Mutating a nanobody against an anti-sigma factor antagonist

The target was an anti-sigma factor antagonist from Verrucomicrobiota.

Target sequence, possibly one domain of the protein: MSGQRAQLLLHFREMSLPNPPKVLVLQGEIDLHVSSNVGASLAKIIDQQPSRQIVNLREVSYIDSSGLAALITAAKNVEDYGGRLMLTGVAENVRTILENAHLIEFFSVFPHVDAALAAT

Starting nanobody, with residues numbered sequentially along the chain: QVQLVESGGGLVQAGGSLRLSCAASGFTISRYEMWWYRQAPGKEREWVAAISGDSGSTWYADSVKGRFTISRDNAKNTVYLQMNSLKPEDTAVYYCNVDIYEGGTPLNEYWGQGTQVTVSA

This is the structural model for those sequences.
Amino acid sequence: MSGQRAQLLLHFREMSLPNPPKVLVLQGEIDLHVSSNVGASLAKIIDQQPSRQIVNLREVSYIDSSGLAALITAAKNVEDYGGRLMLTGVAENVRTILENAHLIEFFSVFPHVDAALAAT
Amino acid sequence: QVQLVESGGGLVQAGGSLRLSCAASGFTISRYEMWWYRQAPGKEREWVAAISGDSGSTWYADSVKGRFTISRDNAKNTVYLQMNSLKPEDTAVYYCNVDIYEGGTPLNEYWGQGTQVTVSA
């Protein structure tokens, strides 16, 4: 009973958030040279408390630990108000990086933006 | 240089229709999520509709669902808002919006100057 109720409450909290989903489109190599800009960009959108923060990685060719840290920080900040951070368009090499860092289960990963928008 | 230019607003009687246009330049609309917002006098700006950059999937605020349709023409780099069954409470300045990250700077938020829609009883 308590586990089912907790899962139901988390689901209803996200569904009751008033703000629409937002998508951030990234491109290129997400490394130390740009990771602060990625972090600042996410912080700016997250101040609006989107119900879903989608990060579209379709045009991202590489991500290192600094880029991953920016995404982890954003995911925690979104979770703090009951929202959900989602990654889309993850290329095979970036997926391998996530798997090797044991982050694939930490992030909600979808093939494309429409799948993230439709997810329950 | 990124620009968004709204047009198509006007005065219309309740129950009528209008189509708004947002002509974009300086970027390719199919890469980004495009938004319509509106702001009535004395109220906060509120979102109305959005269209996905990838597949063209759409989502709407509850107050306009079933009456408004967002669409786009990628060849013209233009986003549209078809507004049907208009009500006096739809009276507002309508704005087109996009957020763009280009790598070398943090995200930039771009807005058009807006187009007035007035719905008379």

All structures were computed rather than measured, and the effect of each mutation was inferred from how favorable its modelled interface appeared.

Step 1. Pro106 to Tyr, in the nanobody's CDR3, was predicted to diminish binding sharply. The proline had rested against Asn37 and Ala40 on a helix of the target, whereas the tyrosine variant could not be placed on the target reliably. Proline offers a compact nonpolar surface and restricts its own backbone, so the mutation may have cost both a close fit and the shape of the loop. The starting nanobody remained the best design so far.

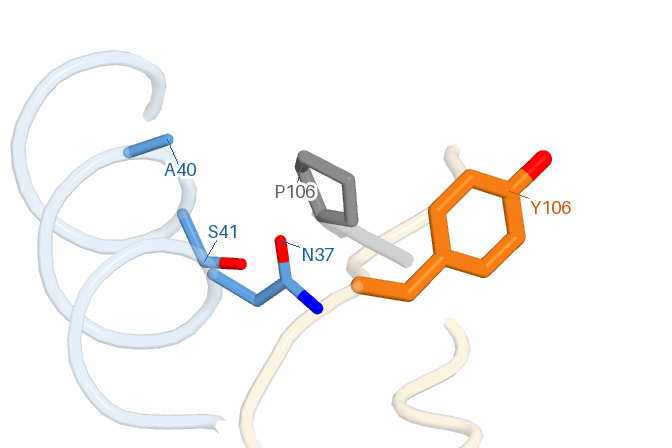
Pro106 to Tyr, laid onto the earlier design's pose beside target Asn37, Ala40 and Ser41, with the old side chain in gray, the new one in orange and the target's residues in blue. Dashes in these pictures mark polar contacts in a single prediction; a bond that most other predictions lack is treated as absent in the text.

Step 2. With Arg31 to Gly in CDR1, the nanobody was predicted to bind far more weakly. The arginine had formed a salt bridge with Glu59 in a target loop, and the glycine variant had no dependable binding arrangement. Glycine removes a charge, strips away the side chain and loosens the backbone all at once, so this step could not show which change mattered most. The mutation was dropped.

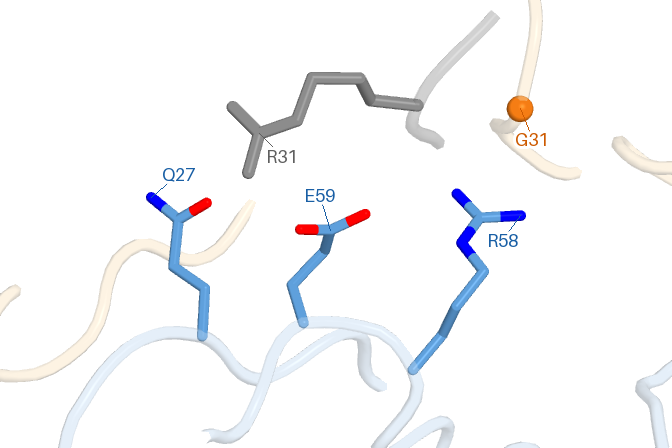
Arg31 to Gly, shown with target Gln27, Arg58 and Glu59.

Step 3. Arg31 to Tyr was predicted to bind more weakly than the best design so far, which was still the starting nanobody. The salt bridge to target Glu59 disappeared, and the tyrosine only grazed Val25 on a target strand. The penalty was smaller than with glycine, suggesting that a substantial side chain had some value here, although a neutral aromatic ring did not replace a flexible, positively charged one. Arg31 stayed.

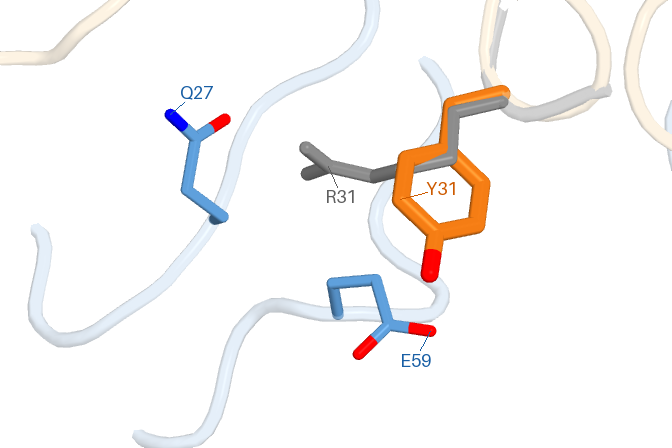
Arg31 to Tyr, shown with target Gln27 and Glu59.

Step 4. A large loss of binding was predicted for Pro106 to Ser. Where the proline had lain against target Asn37 and Ala40, no trustworthy contacts could be assigned to the serine, because the whole complex was uncertain. Serine is small, so excess bulk could not be the common explanation for this result and the tyrosine one. Both mutations did remove the proline ring, with its nonpolar surface and its hold on the backbone. The proline was kept.

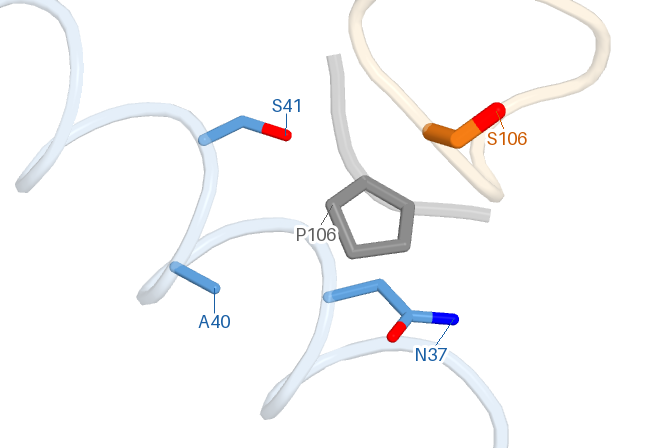
Pro106 to Ser, shown with target Asn37, Ala40 and Ser41.

Step 5. Gly103 to Trp, in CDR3, was predicted to diminish binding greatly. The glycine had made a backbone hydrogen bond to target Asn37. The tryptophan lost that bond, lay instead against target Gly28 and Val34, and formed a hydrogen bond to the backbone of target Glu29. These new contacts did not bring a better outcome. Glycine can adopt backbone angles that are costly for other residues, and it probably allowed the loop to approach Asn37 in a way that tryptophan could not. The mutation was not retained.

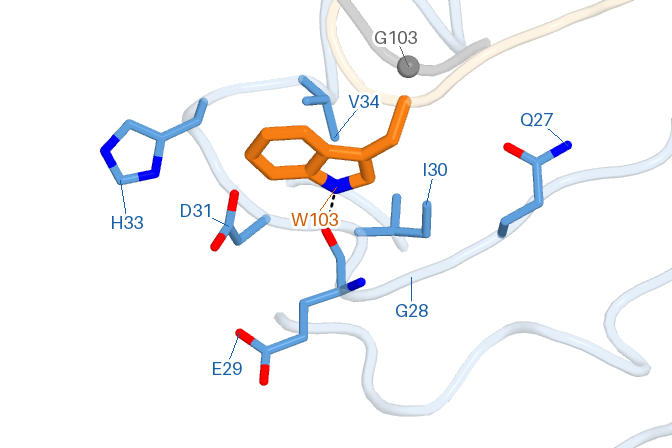
Gly103 to Trp, shown with target residues including Gly28, Glu29 and Val34.

Step 6. The variant carrying Pro106 to Asn was predicted to bind much more weakly. The proline's fit against target Asn37 and Ala40 gave way to an unresolved complex, even though an asparagine amide could in principle hydrogen bond with the nearby polar side chains. An aromatic residue, a small hydroxyl residue and an amide had now fared alike. The simplest inference was that the position depended on proline itself, perhaps to hold CDR3 against the helix. The starting nanobody was still the best design so far.

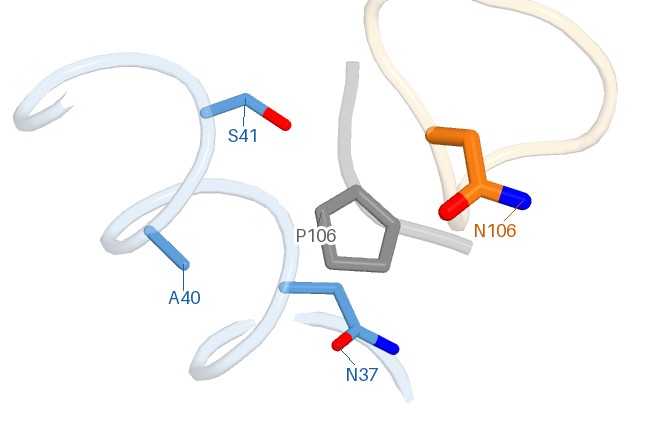
Pro106 to Asn, shown with target Asn37, Ala40 and Ser41.

Step 7. In CDR2, Ser57 to Lys was predicted to diminish binding severely. The serine had made a hydrogen bond to Asp114 on a target helix, and the lysine variant yielded no credible placement. A positive charge beside an aspartate can look attractive, but lysine carries its charge at the end of a long chain. A site within reach of a short hydroxyl group may have left no suitable room for it. Ser57 was kept.

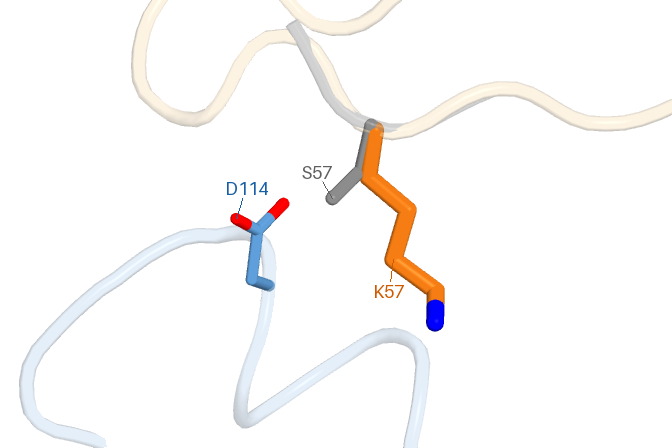
Ser57 to Lys, laid onto the earlier design's pose beside target Asp114.

Step 8. Tyr101 to Phe, in CDR3, was predicted to boost binding. The tyrosine had packed against target Leu26, Asn37 and Val38, while its backbone formed a hydrogen bond with target Gln27. Phenylalanine preserved all of this and also reached target Val34. Elsewhere in the loop, nanobody Glu109 came to lie against target Lys44 and formed a salt bridge with it. The mutation removed only a hydroxyl group, which is costly to bury without a partner, so the plain ring probably suited this largely nonpolar site between strand and helix. The share owed to the new salt bridge could not be separated out. This variant became the best design so far.

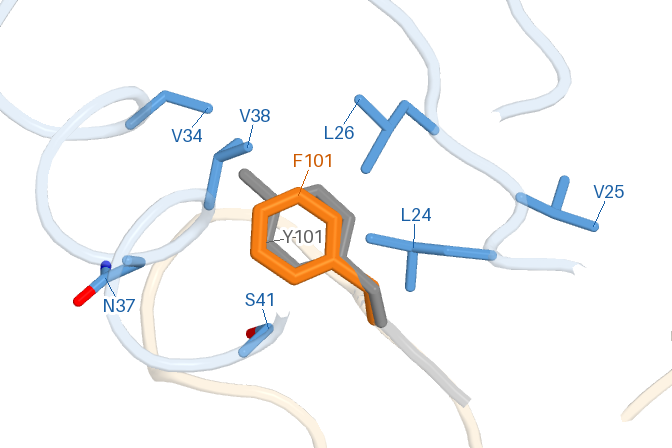
Tyr101 to Phe, shown with target residues including Leu26, Val34, Asn37 and Val38.

Step 9. Arg31 to Lys, made on the Phe101 design, left predicted binding essentially unchanged. The arginine's salt bridge with target Glu59 was lost, and the lysine made only glancing contact with target Val25. That particular bridge therefore seemed dispensable. Taken with the glycine and tyrosine results, the step suggested that a long, positively charged side chain was enough, perhaps through a looser attraction to Glu59. With no gain in prospect, Arg31 was retained.

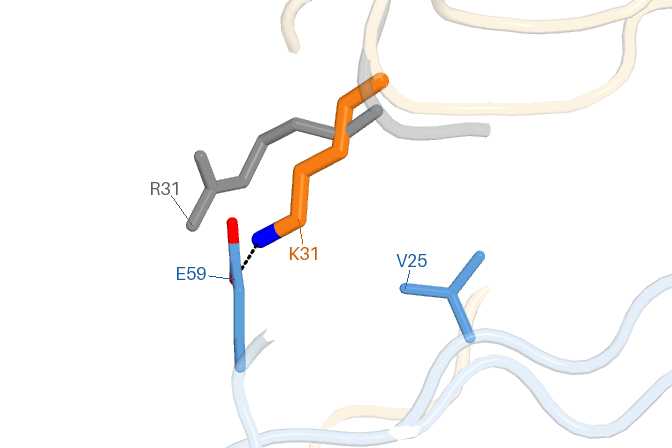
Arg31 to Lys, shown with target Val25 and Glu59.

Step 10. Much weaker binding was predicted after Tyr32 to Met in CDR1. The tyrosine had packed against target Val25, whereas the methionine variant settled into no reliable complex. Methionine is hydrophobic but also narrow and flexible, and it may have lacked the broad, rigid face needed to cover the valine or to support the surrounding loop. The Phe101 design remained the best design so far.

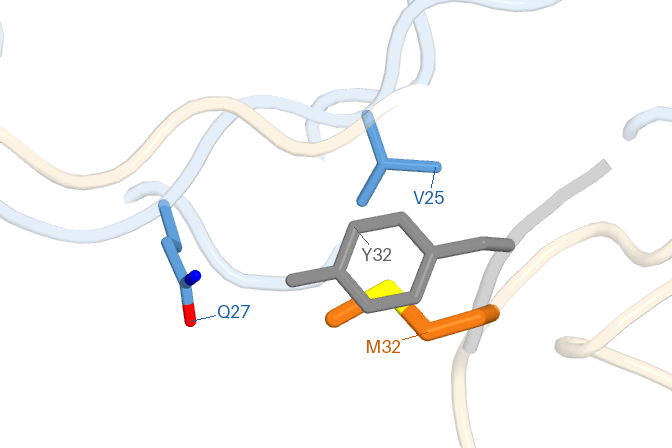
Tyr32 to Met, shown with target Val25 and Gln27.

Step 11. Glu109 to Trp, in CDR3, was predicted to diminish binding markedly. The glutamate had both lain against target Lys44 and paired with its charge. Tryptophan kept the packing but could not form the salt bridge, and nanobody Glu33 also lost its packing against target Lys22. Contact with Lys44 alone appeared insufficient, which pointed to a role for the negative charge, although the disturbance elsewhere may have contributed. Glu109 was kept.

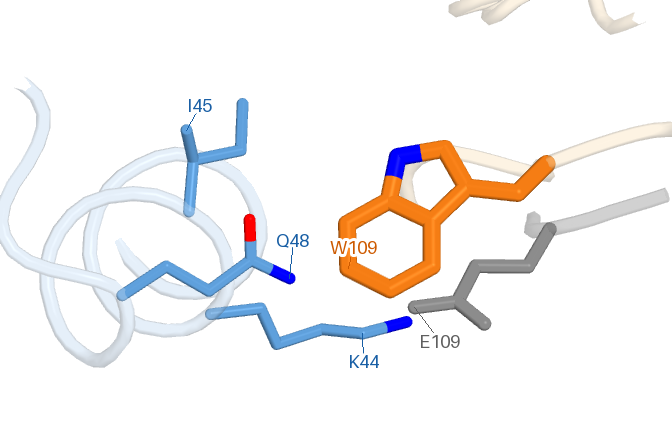
Glu109 to Trp, shown with target Lys44, Ile45 and Gln48.

Step 12. The nanobody was predicted to bind far more weakly with Trp35 to Leu, at the end of CDR1. The tryptophan had covered target Pro20 and Lys22, where a loop leads into a strand, and the leucine variant's position on the target was uncertain. An indole ring provides a wide surface for a proline ring and the hydrocarbon stem of a lysine. The smaller, branched leucine probably could not span the same patch. The mutation was discarded.

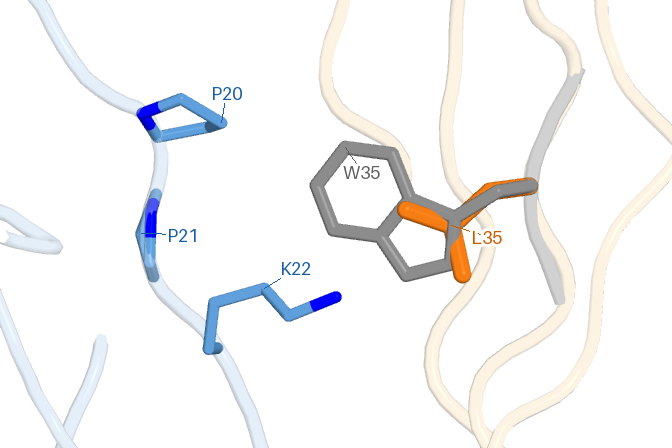
Trp35 to Leu, laid onto the earlier design's pose beside target Pro20, Pro21 and Lys22.

Step 13. For Thr105 to Phe in CDR3, the prediction was again much weaker binding than for the best design so far. The threonine had only brushed target Asn37, and the phenylalanine did little more, skimming Asn37 and Ser41. However, the nanobody shifted on the target, and its Glu109 lost both the packing and the salt bridge with target Lys44. A residue with little direct contact could thus still matter, perhaps by influencing how the loop presented its neighbors. Thr105 stayed.

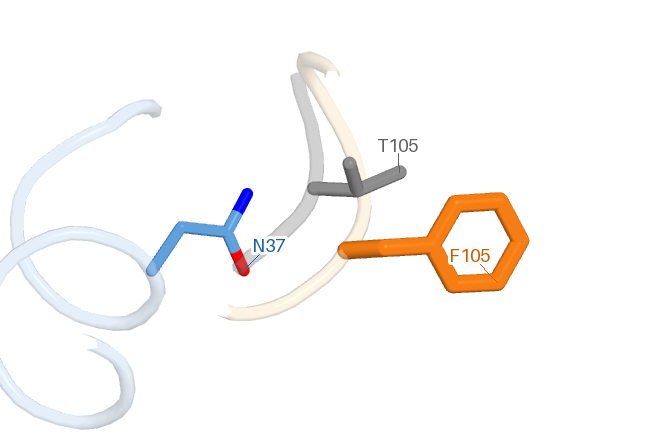
Thr105 to Phe, shown with target Asn37.

Step 14. With Ser55 to Arg in CDR2, the nanobody was predicted to bind more tightly. The serine had touched target Asp114 and formed a hydrogen bond with it. The arginine gave up that bond but packed against both Asp114 and target His112, in the adjoining loop. No salt bridge was seen, so the gain may have come from wider surface contact, possibly helped by a general attraction to the aspartate. Unlike position 57, which faced the same target residue, position 55 appeared to have room for a long basic side chain. This variant, now carrying Arg55 and Phe101, became the best design so far.

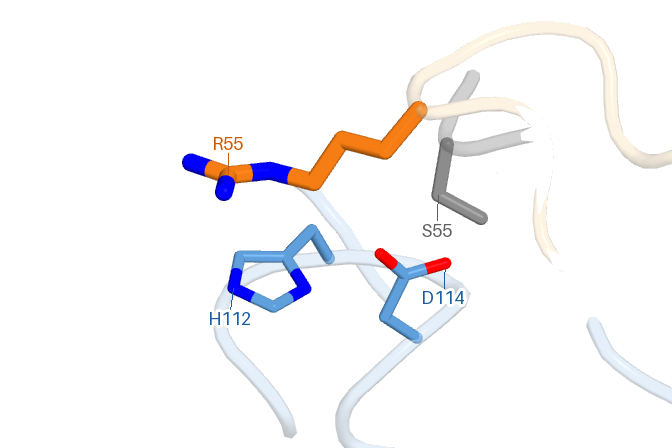
Ser55 to Arg, shown with target His112 and Asp114.

Step 15. Glu102 to Gln, in CDR3, made no appreciable difference to predicted binding. Both the glutamate and the glutamine had only marginal contact with target Gln27. The mutation removed a charge while preserving size and shape, which suggested that this charge contributed little to recognition. It was not carried forward.

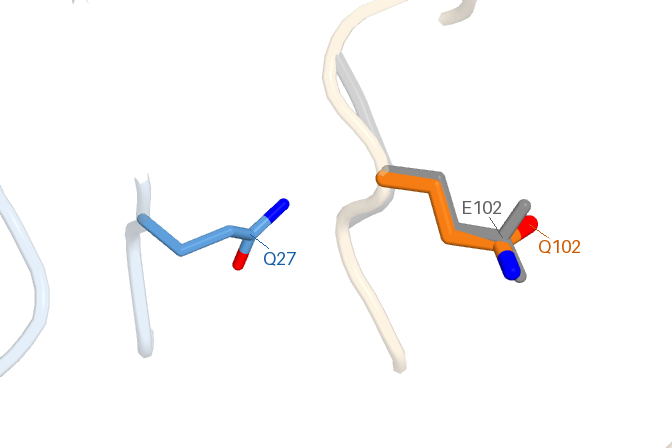
Glu102 to Gln, shown with target Gln27.

The best design overall was the one from step 14, combining Tyr101 to Phe with Ser55 to Arg. It had a confidently modelled interface and was predicted to bind more tightly than the starting nanobody.

Final sequence: QVQLVESGGGLVQAGGSLRLSCAASGFTISRYEMWWYRQAPGKEREWVAAISGDRGSTWYADSVKGRFTISRDNAKNTVYLQMNSLKPEDTAVYYCNVDIFEGGTPLNEYWGQGTQVTVSA

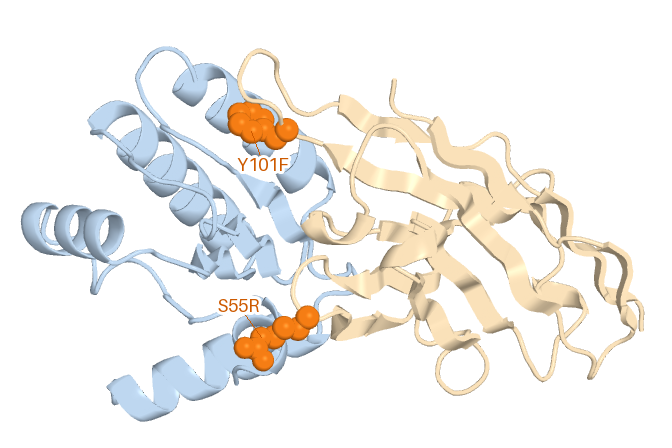
The whole final complex, with the target in pale blue, the nanobody in pale orange and the side chains that differ from the start as orange spheres.

On the target helix spanning Val34 to Ile45, the predictions favored a closely fitted CDR3. The nanobody's preferred residues were phenylalanine at 101 for the nonpolar site around target Leu26, Val34 and Val38, glycine at 103 and proline at 106 beside target Asn37, and an acidic side chain at 109 opposite target Lys44. Along the target's strand and the loop before it, they favored aromatic residues, with nanobody Tyr32 on Val25 and nanobody Trp35 on Pro20 and Lys22. Around target Asp114, they favored a short hydrogen-bonding serine at nanobody position 57 and a long arginine at 55 that also reached target His112. Position 31 suited either arginine or lysine, and position 102 did not need its charge.

Other modelled contacts were never tested by mutation. These included nanobody Asp54 and Asp99 paired with target Arg58 and Lys22 respectively, nanobody Trp47 on target Pro20, nanobody Trp59 on target Pro21 and Leu117, and nanobody Leu107 on target Ser41 and Ile45. Among the nanobody positions tested, the predictions argued against replacing Pro106, putting bulky aromatic rings at 103, 105 or 109, exchanging the rings at 32 and 35 for aliphatic chains, placing lysine at 57, or giving up the basic side chain at 31.